The binder covered a largely helical surface of demethylmacrocin O-methyltransferase, where prolines, aliphatic side chains and aromatic rings lay among lysines and acidic residues. It was a nanobody, numbered here sequentially along its chain. Nothing described below was made or assayed: the structures and the effects on binding are all predictions.

Target sequence: MDPPLTELAMKHGTDKHREGKVLITRQGTTMAVGGHLYAPHYDFHFGPLRHRAINVLEIGVGGFEDPNAGGESLRMWKEYFSKAQIVSLDYYDKTALQEDRIRIYHGSQDDPALLKRMHDECGGFDVIVDDGSHRCDHVIASFKILFPLLRSGGIYAVEDLETSYWRVTGGSSTDLNATTSSMGFFKSLLDGLNHKEFEIAGYEPTYFDKHIVSMTFYHNLVIIYKGNNDEESNVMVNNEMPEALASLWPEFDWMKKT

Starting nanobody: QVQLQESGGGLVQAGESLRLSCAASGGTSSIYGMGWFRQAPGKEREFVASILIQVDFPYAMDFVKGRFTISRDNSKNTLYLQMNSLKPEDTAVYYCAAGLEPEGFLEVEGYDYWGQGTQVTVSS

In silico complex, binder last:
Amino acid sequence: MDPPLTELAMKHGTDKHREGKVLITRQGTTMAVGGHLYAPHYDFHFGPLRHRAINVLEIGVGGFEDPNAGGESLRMWKEYFSKAQIVSLDYYDKTALQEDRIRIYHGSQDDPALLKRMHDECGGFDVIVDDGSHRCDHVIASFKILFPLLRSGGIYAVEDLETSYWRVTGGSSTDLNATTSSMGFFKSLLDGLNHKEFEIAGYEPTYFDKHIVSMTFYHNLVIIYKGNNDEESNVMVNNEMPEALASLWPEFDWMKKT
Amino acid sequence: QVQLQESGGGLVQAGESLRLSCAASGGTSSIYGMGWFRQAPGKEREFVASILIQVDFPYAMDFVKGRFTISRDNSKNTLYLQMNSLKPEDTAVYYCAAGLEPEGFLEVEGYDYWGQGTQVTVSS
């Protein structure tokens, strides 16, 4: 019997599941206070991988500088993914928290040499969860380094996207499309799902255009699937509208004034 | 077949600057990343800097940070290495390289195509 991830998140004392609480005021008014409801979303997406022999990376161990604090979510993942190797890294030295099927590296999530070494030593990753510094520049850098190294069919998750709107973490609430924010960056990748439909002669797709197959946004969380995004357009040929097919829309001229 | 051609090497005095260029041609849409390596006499070829083009991510080794800047002109498929505050220990043959896969971006073995190299000599 496979316990829901919500149960394991509670069992291990993580912040990835937190049911909202209802407070009743003296006037009888109810008020919900929020939590992070990531666990049900993770269970929906990760469920098919649950019993496969895979490598799971979570950026961030938790517990700040105390070498004996943190690791709650790593132990949750170890129990959830019954055959997986769980890998993590933290800015602080958390190697004392290593155990069977949990390996921990020391360093920064924006260090390409460290991330490459982790990939090579572990043999690649099937699932990556960014629960690290929450700085927008770190989130973007680690995604640019790690998503290309993620195995095809793999899943990349980014937590705590609320920092996209805060200046202290490199975000913006006044330019919601700033690609220097985590949300702005990920939103900028969405049109690439449809890159075969672009009417741009000689368009050269990016790595993200070619390999992101879906993106799902929840409150403060994004789940990104990696694969081959290579479905041909049913109309366009090499990002150009064929002349013969263009004539099929002679009446579609919404720019005309009548 | 990708073909790479370096230019811009030469003899300079310590403290001066050079800009290296690498023009790429032939099948360039397959290139994941481009980088610069250098090899001093009697030493192994070492990584200097790269751009992971397909994810727009530049990276340079610590020993050149603040002095060397890597950049690219997408319209001309040309990679640049701006080398400032040159030191005699920067003397080497500089090679442009292009890789097709993301896994090898820091290592010689991860690059599939190489230029002929351009000599940079920094006199004291």

At the outset, the binder's CDR2 lay against target K144, I145 and Y207, CDR3 reached P112, K116 and P148, and CDR1 supplied Y32. Each step applied one or more swaps to the baseline, the best design up to that point.

## Step 1: The base of CDR3

The swap G99I had a positive predicted effect and entered the baseline. Neither glycine nor isoleucine made steady contact with the target, so the contacts did not explain the gain. A branched side chain may have restrained the flexible loop.

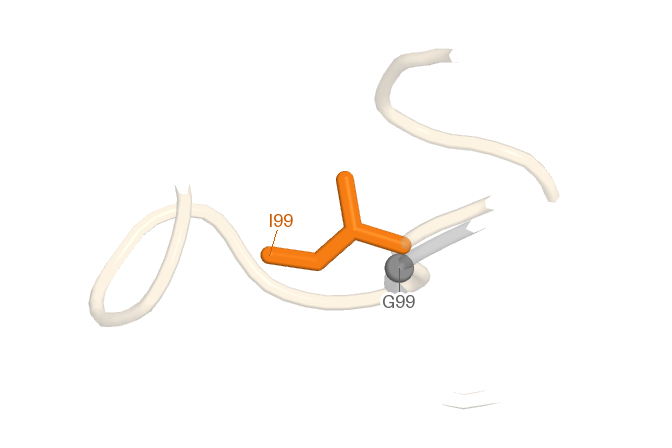
G99I, with no target residue near enough to draw; close-ups show old side chains in gray, new ones in orange and target residues in blue. The close-ups each come from a single predicted structure, whose polar contacts are dashed; a bond that most other predictions lack is treated as absent in the text.

## Step 2: Moving charges

For S29D/P102E/E107F, the predicted effect was strongly negative, and the binder could not be placed reliably. Binder S29 had grazed target E204, P102 had rested on P148 and Y207, and E107 had formed a salt bridge with K116. The swaps put acids near an acid and a nonpolar patch while removing a charge pair; any of these could have hurt.

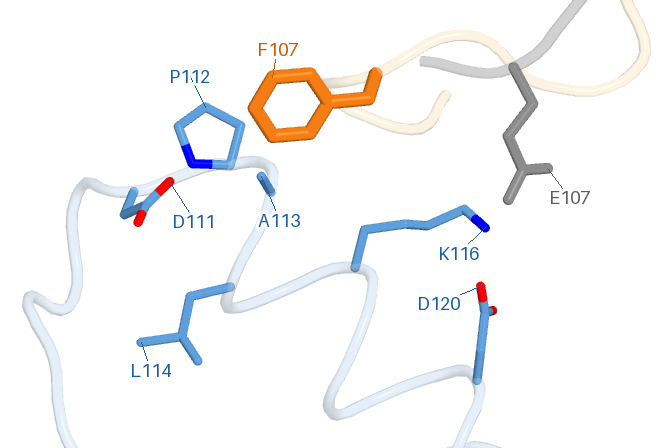
E107F laid onto the baseline pose, near target A113, K116 and D120.

## Step 3: Shorter side chains

Q54G/E103D produced a large negative predicted effect. Binder G54 kept the main-chain hydrogen bond with target Y207, but lost glutamine's packing on that ring and its hydrogen bond to K210. Binder D103 kept a backbone bond to target K116 but no longer reached L149. The two losses could not be weighed separately here.

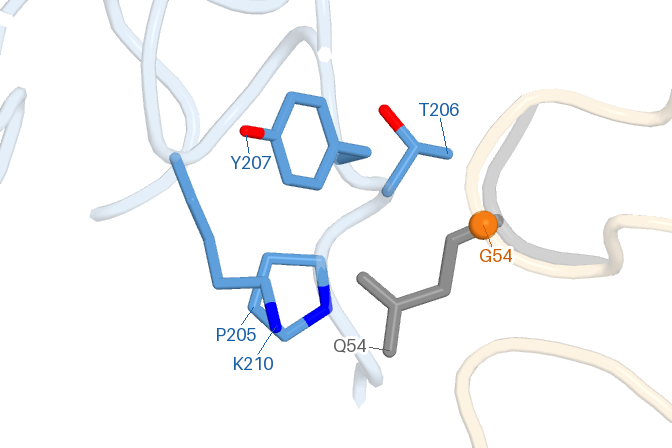
Q54G beside target T206, Y207 and K210.

## Step 4: Trading hydroxyls

With Y32F/F105Y, the predicted effect was negative. Binder F32 still lay on target P148 and Y207, while Y105 retained its contacts with P112 and K116 and added a hydrogen bond to the P112 backbone. These contacts offered no clear reason for the decline, though burying a hydroxyl can cost more in lost hydration than a new bond repays.

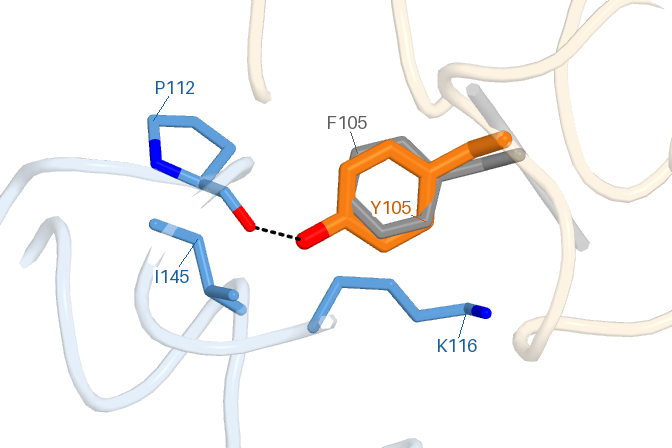
F105Y among target P112, K116 and I145.

## Step 5: The CDR3 proline

P102Y gave a negative predicted effect. The binder's proline had fitted against target P148 and Y207, whereas tyrosine leaned on L149. Binder E103 also lost its contact with L149, and both F105's packing and E107's salt bridge with target K116 disappeared. The compact, rigid proline probably helped position the residues that followed it.

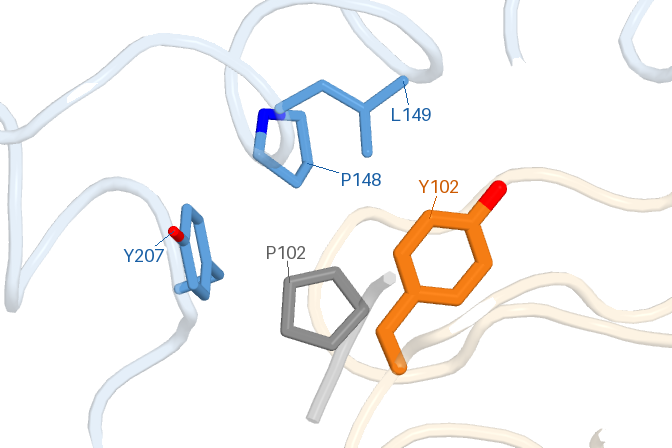
P102Y near target P148, L149 and Y207.

## Step 6: A ring in CDR2

The predicted effect of Q54Y was strongly negative, leaving no dependable binding pose. Binder Q54 had lain along target Y207, bonded to its backbone and hydrogen-bonded to K210. Because this swap came alone, it suggested that a bulky ring could not stand in for the slender, polar glutamine.

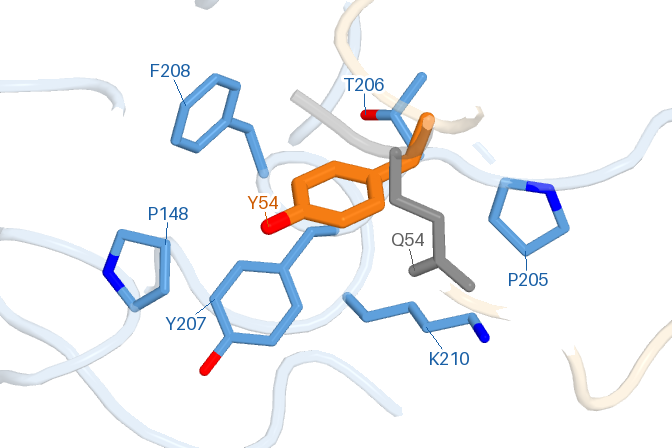
Q54Y with target P205, Y207, F208 and K210.

## Step 7: Two acids and an alanine

Q54E/P102A/E103D was sharply negative in its predicted effect. Binder E54 still lay on target Y207 and formed a salt bridge with K210, but an ordinary hydrogen bond to the Y207 backbone replaced the bond between main chains. Binder A102 only brushed target P148 and L149, and D103 lost L149. The new charge pair evidently did not offset the other changes.

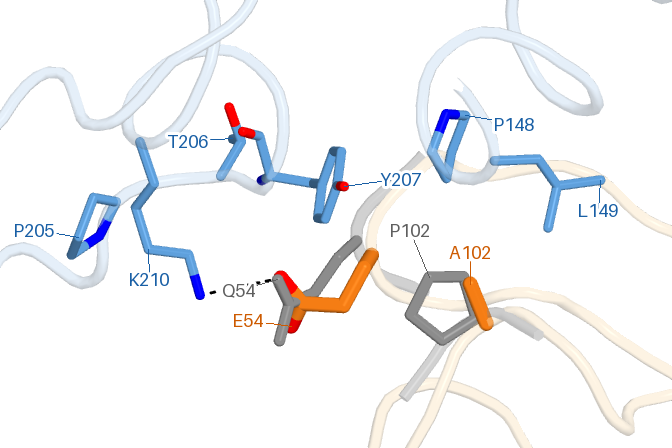
Q54E and P102A near target P148, L149, Y207 and K210.

## Step 8: The CDR3 leucine

A negative predicted effect followed L106Y. Leucine and tyrosine both sat against target A113 and K116, but with tyrosine, binder E103 lost L149 and E107 lost its salt bridge to K116. The larger ring may have disturbed its neighbors without gaining new partners.

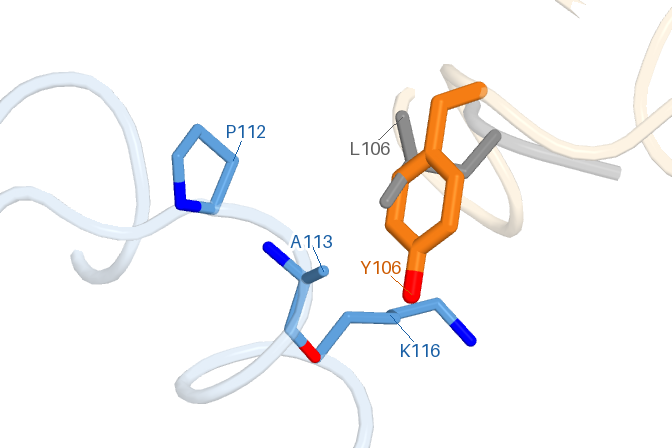
L106Y beside target P112, A113 and K116.

## Step 9: Both interface phenylalanines

F57N/F105L/E107Y had a strongly negative predicted effect, and the binder shifted on the target. Binder F57 had covered target P112, A141, K144 and I145; asparagine instead bonded to K144 and T179. Binder L105 left target P112 and K116 and scarcely reached K144 and I145, while Y107 traded the salt bridge for packing and hydrogen bonds around K116, H119 and D120.

Binder Y32 and L52 found new contacts with target K144, but Q54 lost its hydrogen bonds to Y207 and K210. Removing both phenylalanines plausibly unseated the binder, although the swap at 107 may have contributed.

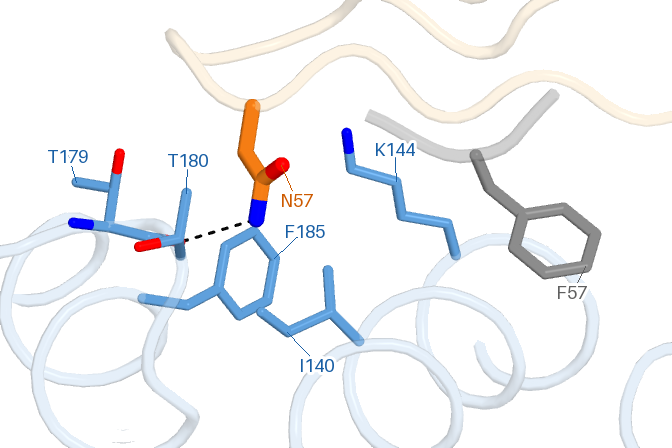
F57N near target K144, T179 and T180, with the old binder laid onto the new pose.

## Step 10: From acid to amide

For E103Q, the predicted effect was neutral, and the baseline stayed unchanged. Glutamine preserved the backbone hydrogen bond to target K116 but gave up the L149 contact. Neither that contact nor the charge at binder position 103 appeared to matter much.

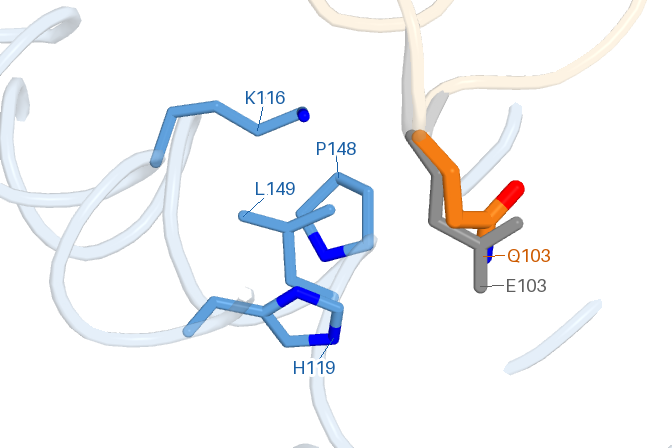
E103Q near target K116, H119 and L149.

## Step 11: Conservative swaps

I31L/E107D brought a positive predicted effect, and both swaps were carried forward. Binder position 31 had no steady target contact before or after. Like the glutamate, D107 paired with target K116 while remaining near the like-charged D120, and binder F105 gained packing on I145. That closer fit may have helped, but neither swap could be credited alone.

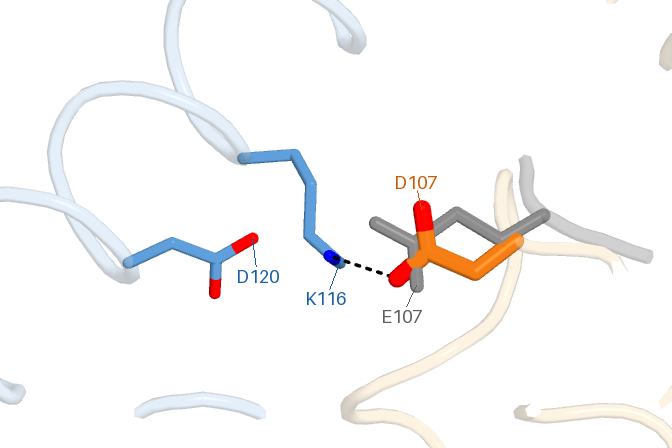
E107D with target K116 and D120.

## Step 12: The rings around a target proline

The predicted effect of F57L/Y59R/F105T was heavily negative, with no trustworthy pose. All three original binder rings had touched target P112, and both phenylalanines had also reached I145. Aromatic faces pack well on proline, and smaller or charged replacements probably could not cover this patch.

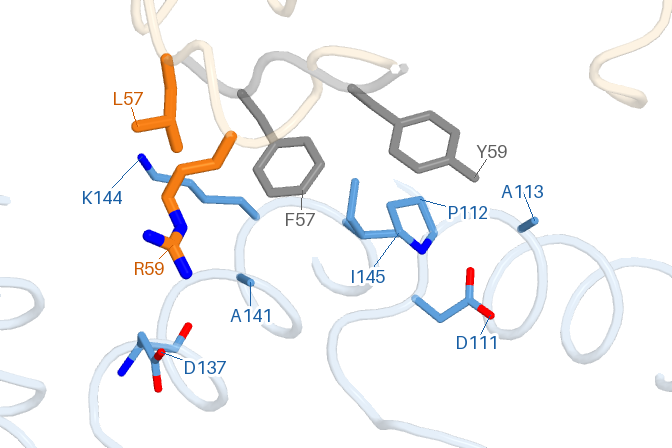
F57L and Y59R laid onto the baseline pose, near target P112, A141, K144 and I145.

## Step 13: The interface margins

L52F/P58T/E103D had a positive predicted effect and became the baseline. None of the new residues touched the target steadily: position 52 lost a marginal contact with target I145, and 103 lost its backbone bond to K116. Elsewhere, binder D56 gained a salt bridge with target K144 and F105 moved from I145 to L149, while V55 lost K144.

The gain therefore seemed indirect, perhaps from a reshaped CDR2. The presence of E103D here also suggested that the accompanying swaps had driven the losses in steps 3 and 7.

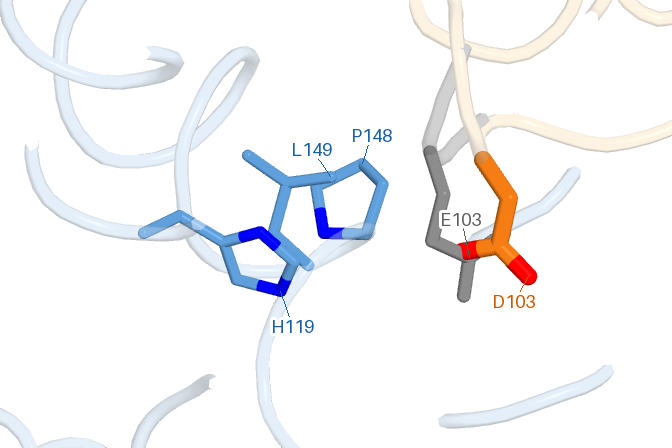
E103D near target H119, P148 and L149.

## Step 14: Across CDR2 and CDR3

With Q54H/F57I/P102W, the predicted effect was strongly negative, and no convincing pose emerged. Binder Q54 and P102 had both rested on target Y207, and F57 on P112, K144 and I145. Larger rings may have crowded Y207 while isoleucine covered less of the neighboring patch.

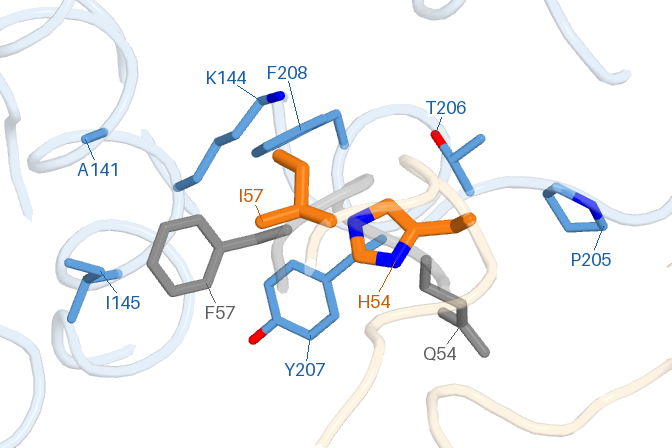
F57I and Q54H laid onto the baseline pose, near target K144, I145, Y207 and F208.

## Step 15: Redistributing bulk

A large negative predicted effect came from Y32W/Q54G/V108E, whose placement was uncertain. Binder Y32 had packed against target P148 and Y207, while V108 had made no steady contact. Tryptophan may have been too large, and glycine again removed the side chain that reached target K210.

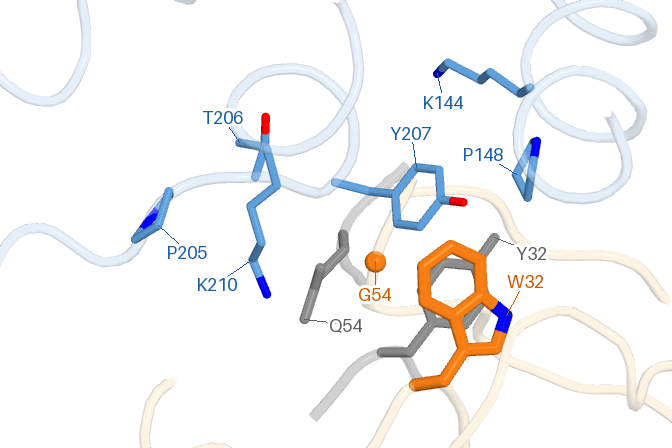
Q54G and Y32W near target P148, Y207 and K210.

## Step 16: Polar residues in CDR2

Q54I/D56Y had a severely negative predicted effect, without a reliable pose. Isoleucine could not reproduce binder Q54's hydrogen bond to target K210, and tyrosine lacked the charge with which D56 had paired with K144. Either loss could have contributed.

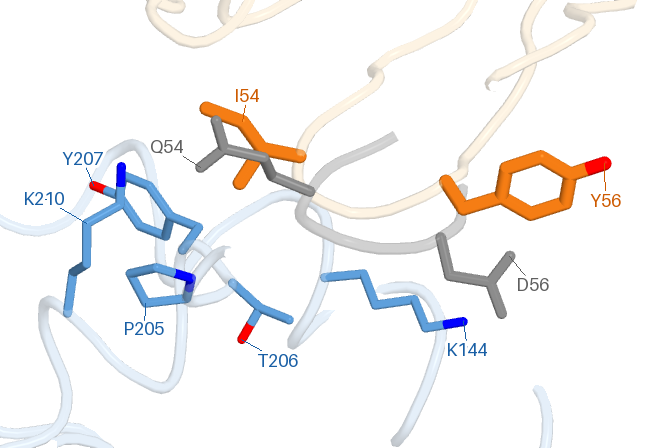
Q54I and D56Y near target K144, Y207 and K210.

## Step 17: Across CDR1 and CDR2

For S29K/Y32Q/Q54H, the predicted effect was strongly negative, and the binding position was unresolved. Binder S29 had packed on target E204, which lysine might in principle have complemented. However, the other swaps replaced Y32 and Q54, both partners of target Y207, so any benefit could have been masked.

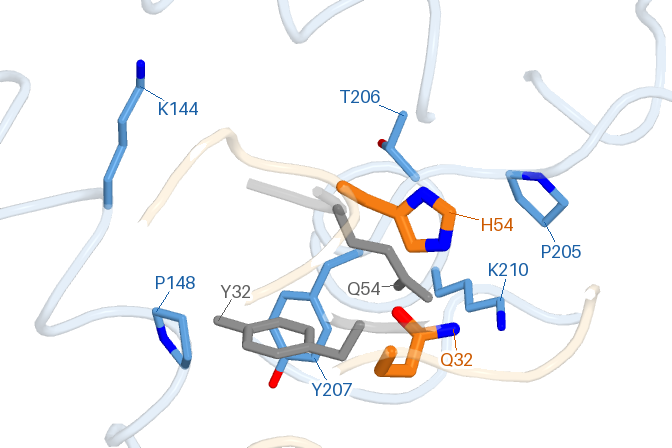
Q54H and Y32Q near target P148, Y207 and K210.

## The resulting design

The best design was the step 13 baseline, carrying I31L/L52F/P58T/G99I/E103D/E107D. Its predicted effect relative to the start was strongly positive, and its interface was modelled with confidence.

Final nanobody: QVQLQESGGGLVQAGESLRLSCAASGGTSSLYGMGWFRQAPGKEREFVASIFIQVDFTYAMDFVKGRFTISRDNSKNTLYLQMNSLKPEDTAVYYCAAILEPDGFLDVEGYDYWGQGTQVTVSS

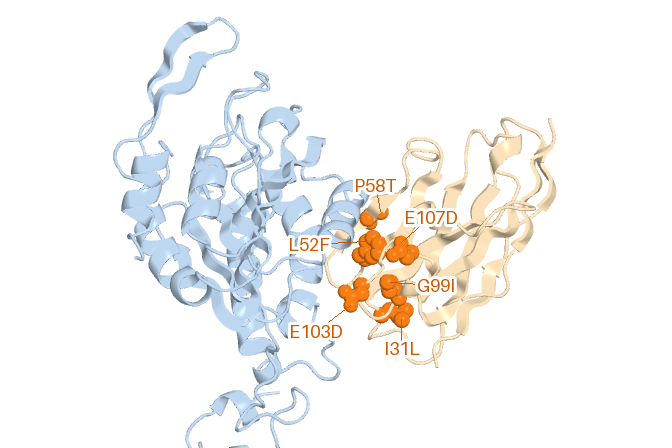
The final complex, with the target in pale blue, the binder in pale orange and side chains that differ from the start as orange spheres.

## What the target preferred

Around target Y207 and P148, the predictions favored a slender, polar Q54 reaching K210, a compact P102 and an aromatic Y32, with binder V55 against Y207 and F208. Around target P112, they favored the rings of binder F57, Y59 and F105, although these were only changed in combination with other swaps. Leucine suited binder position 106, and aspartates at 56 and 107 paired with target K144 and K116.

The predictions argued against replacing binder Q54, putting bulky rings at 102 or 106, or stripping the aromatic cover from target P112. A new hydrogen bond or salt bridge did not guarantee a gain. The favored designs kept the central side chains and the charge at 107, and otherwise changed residues with little direct target contact.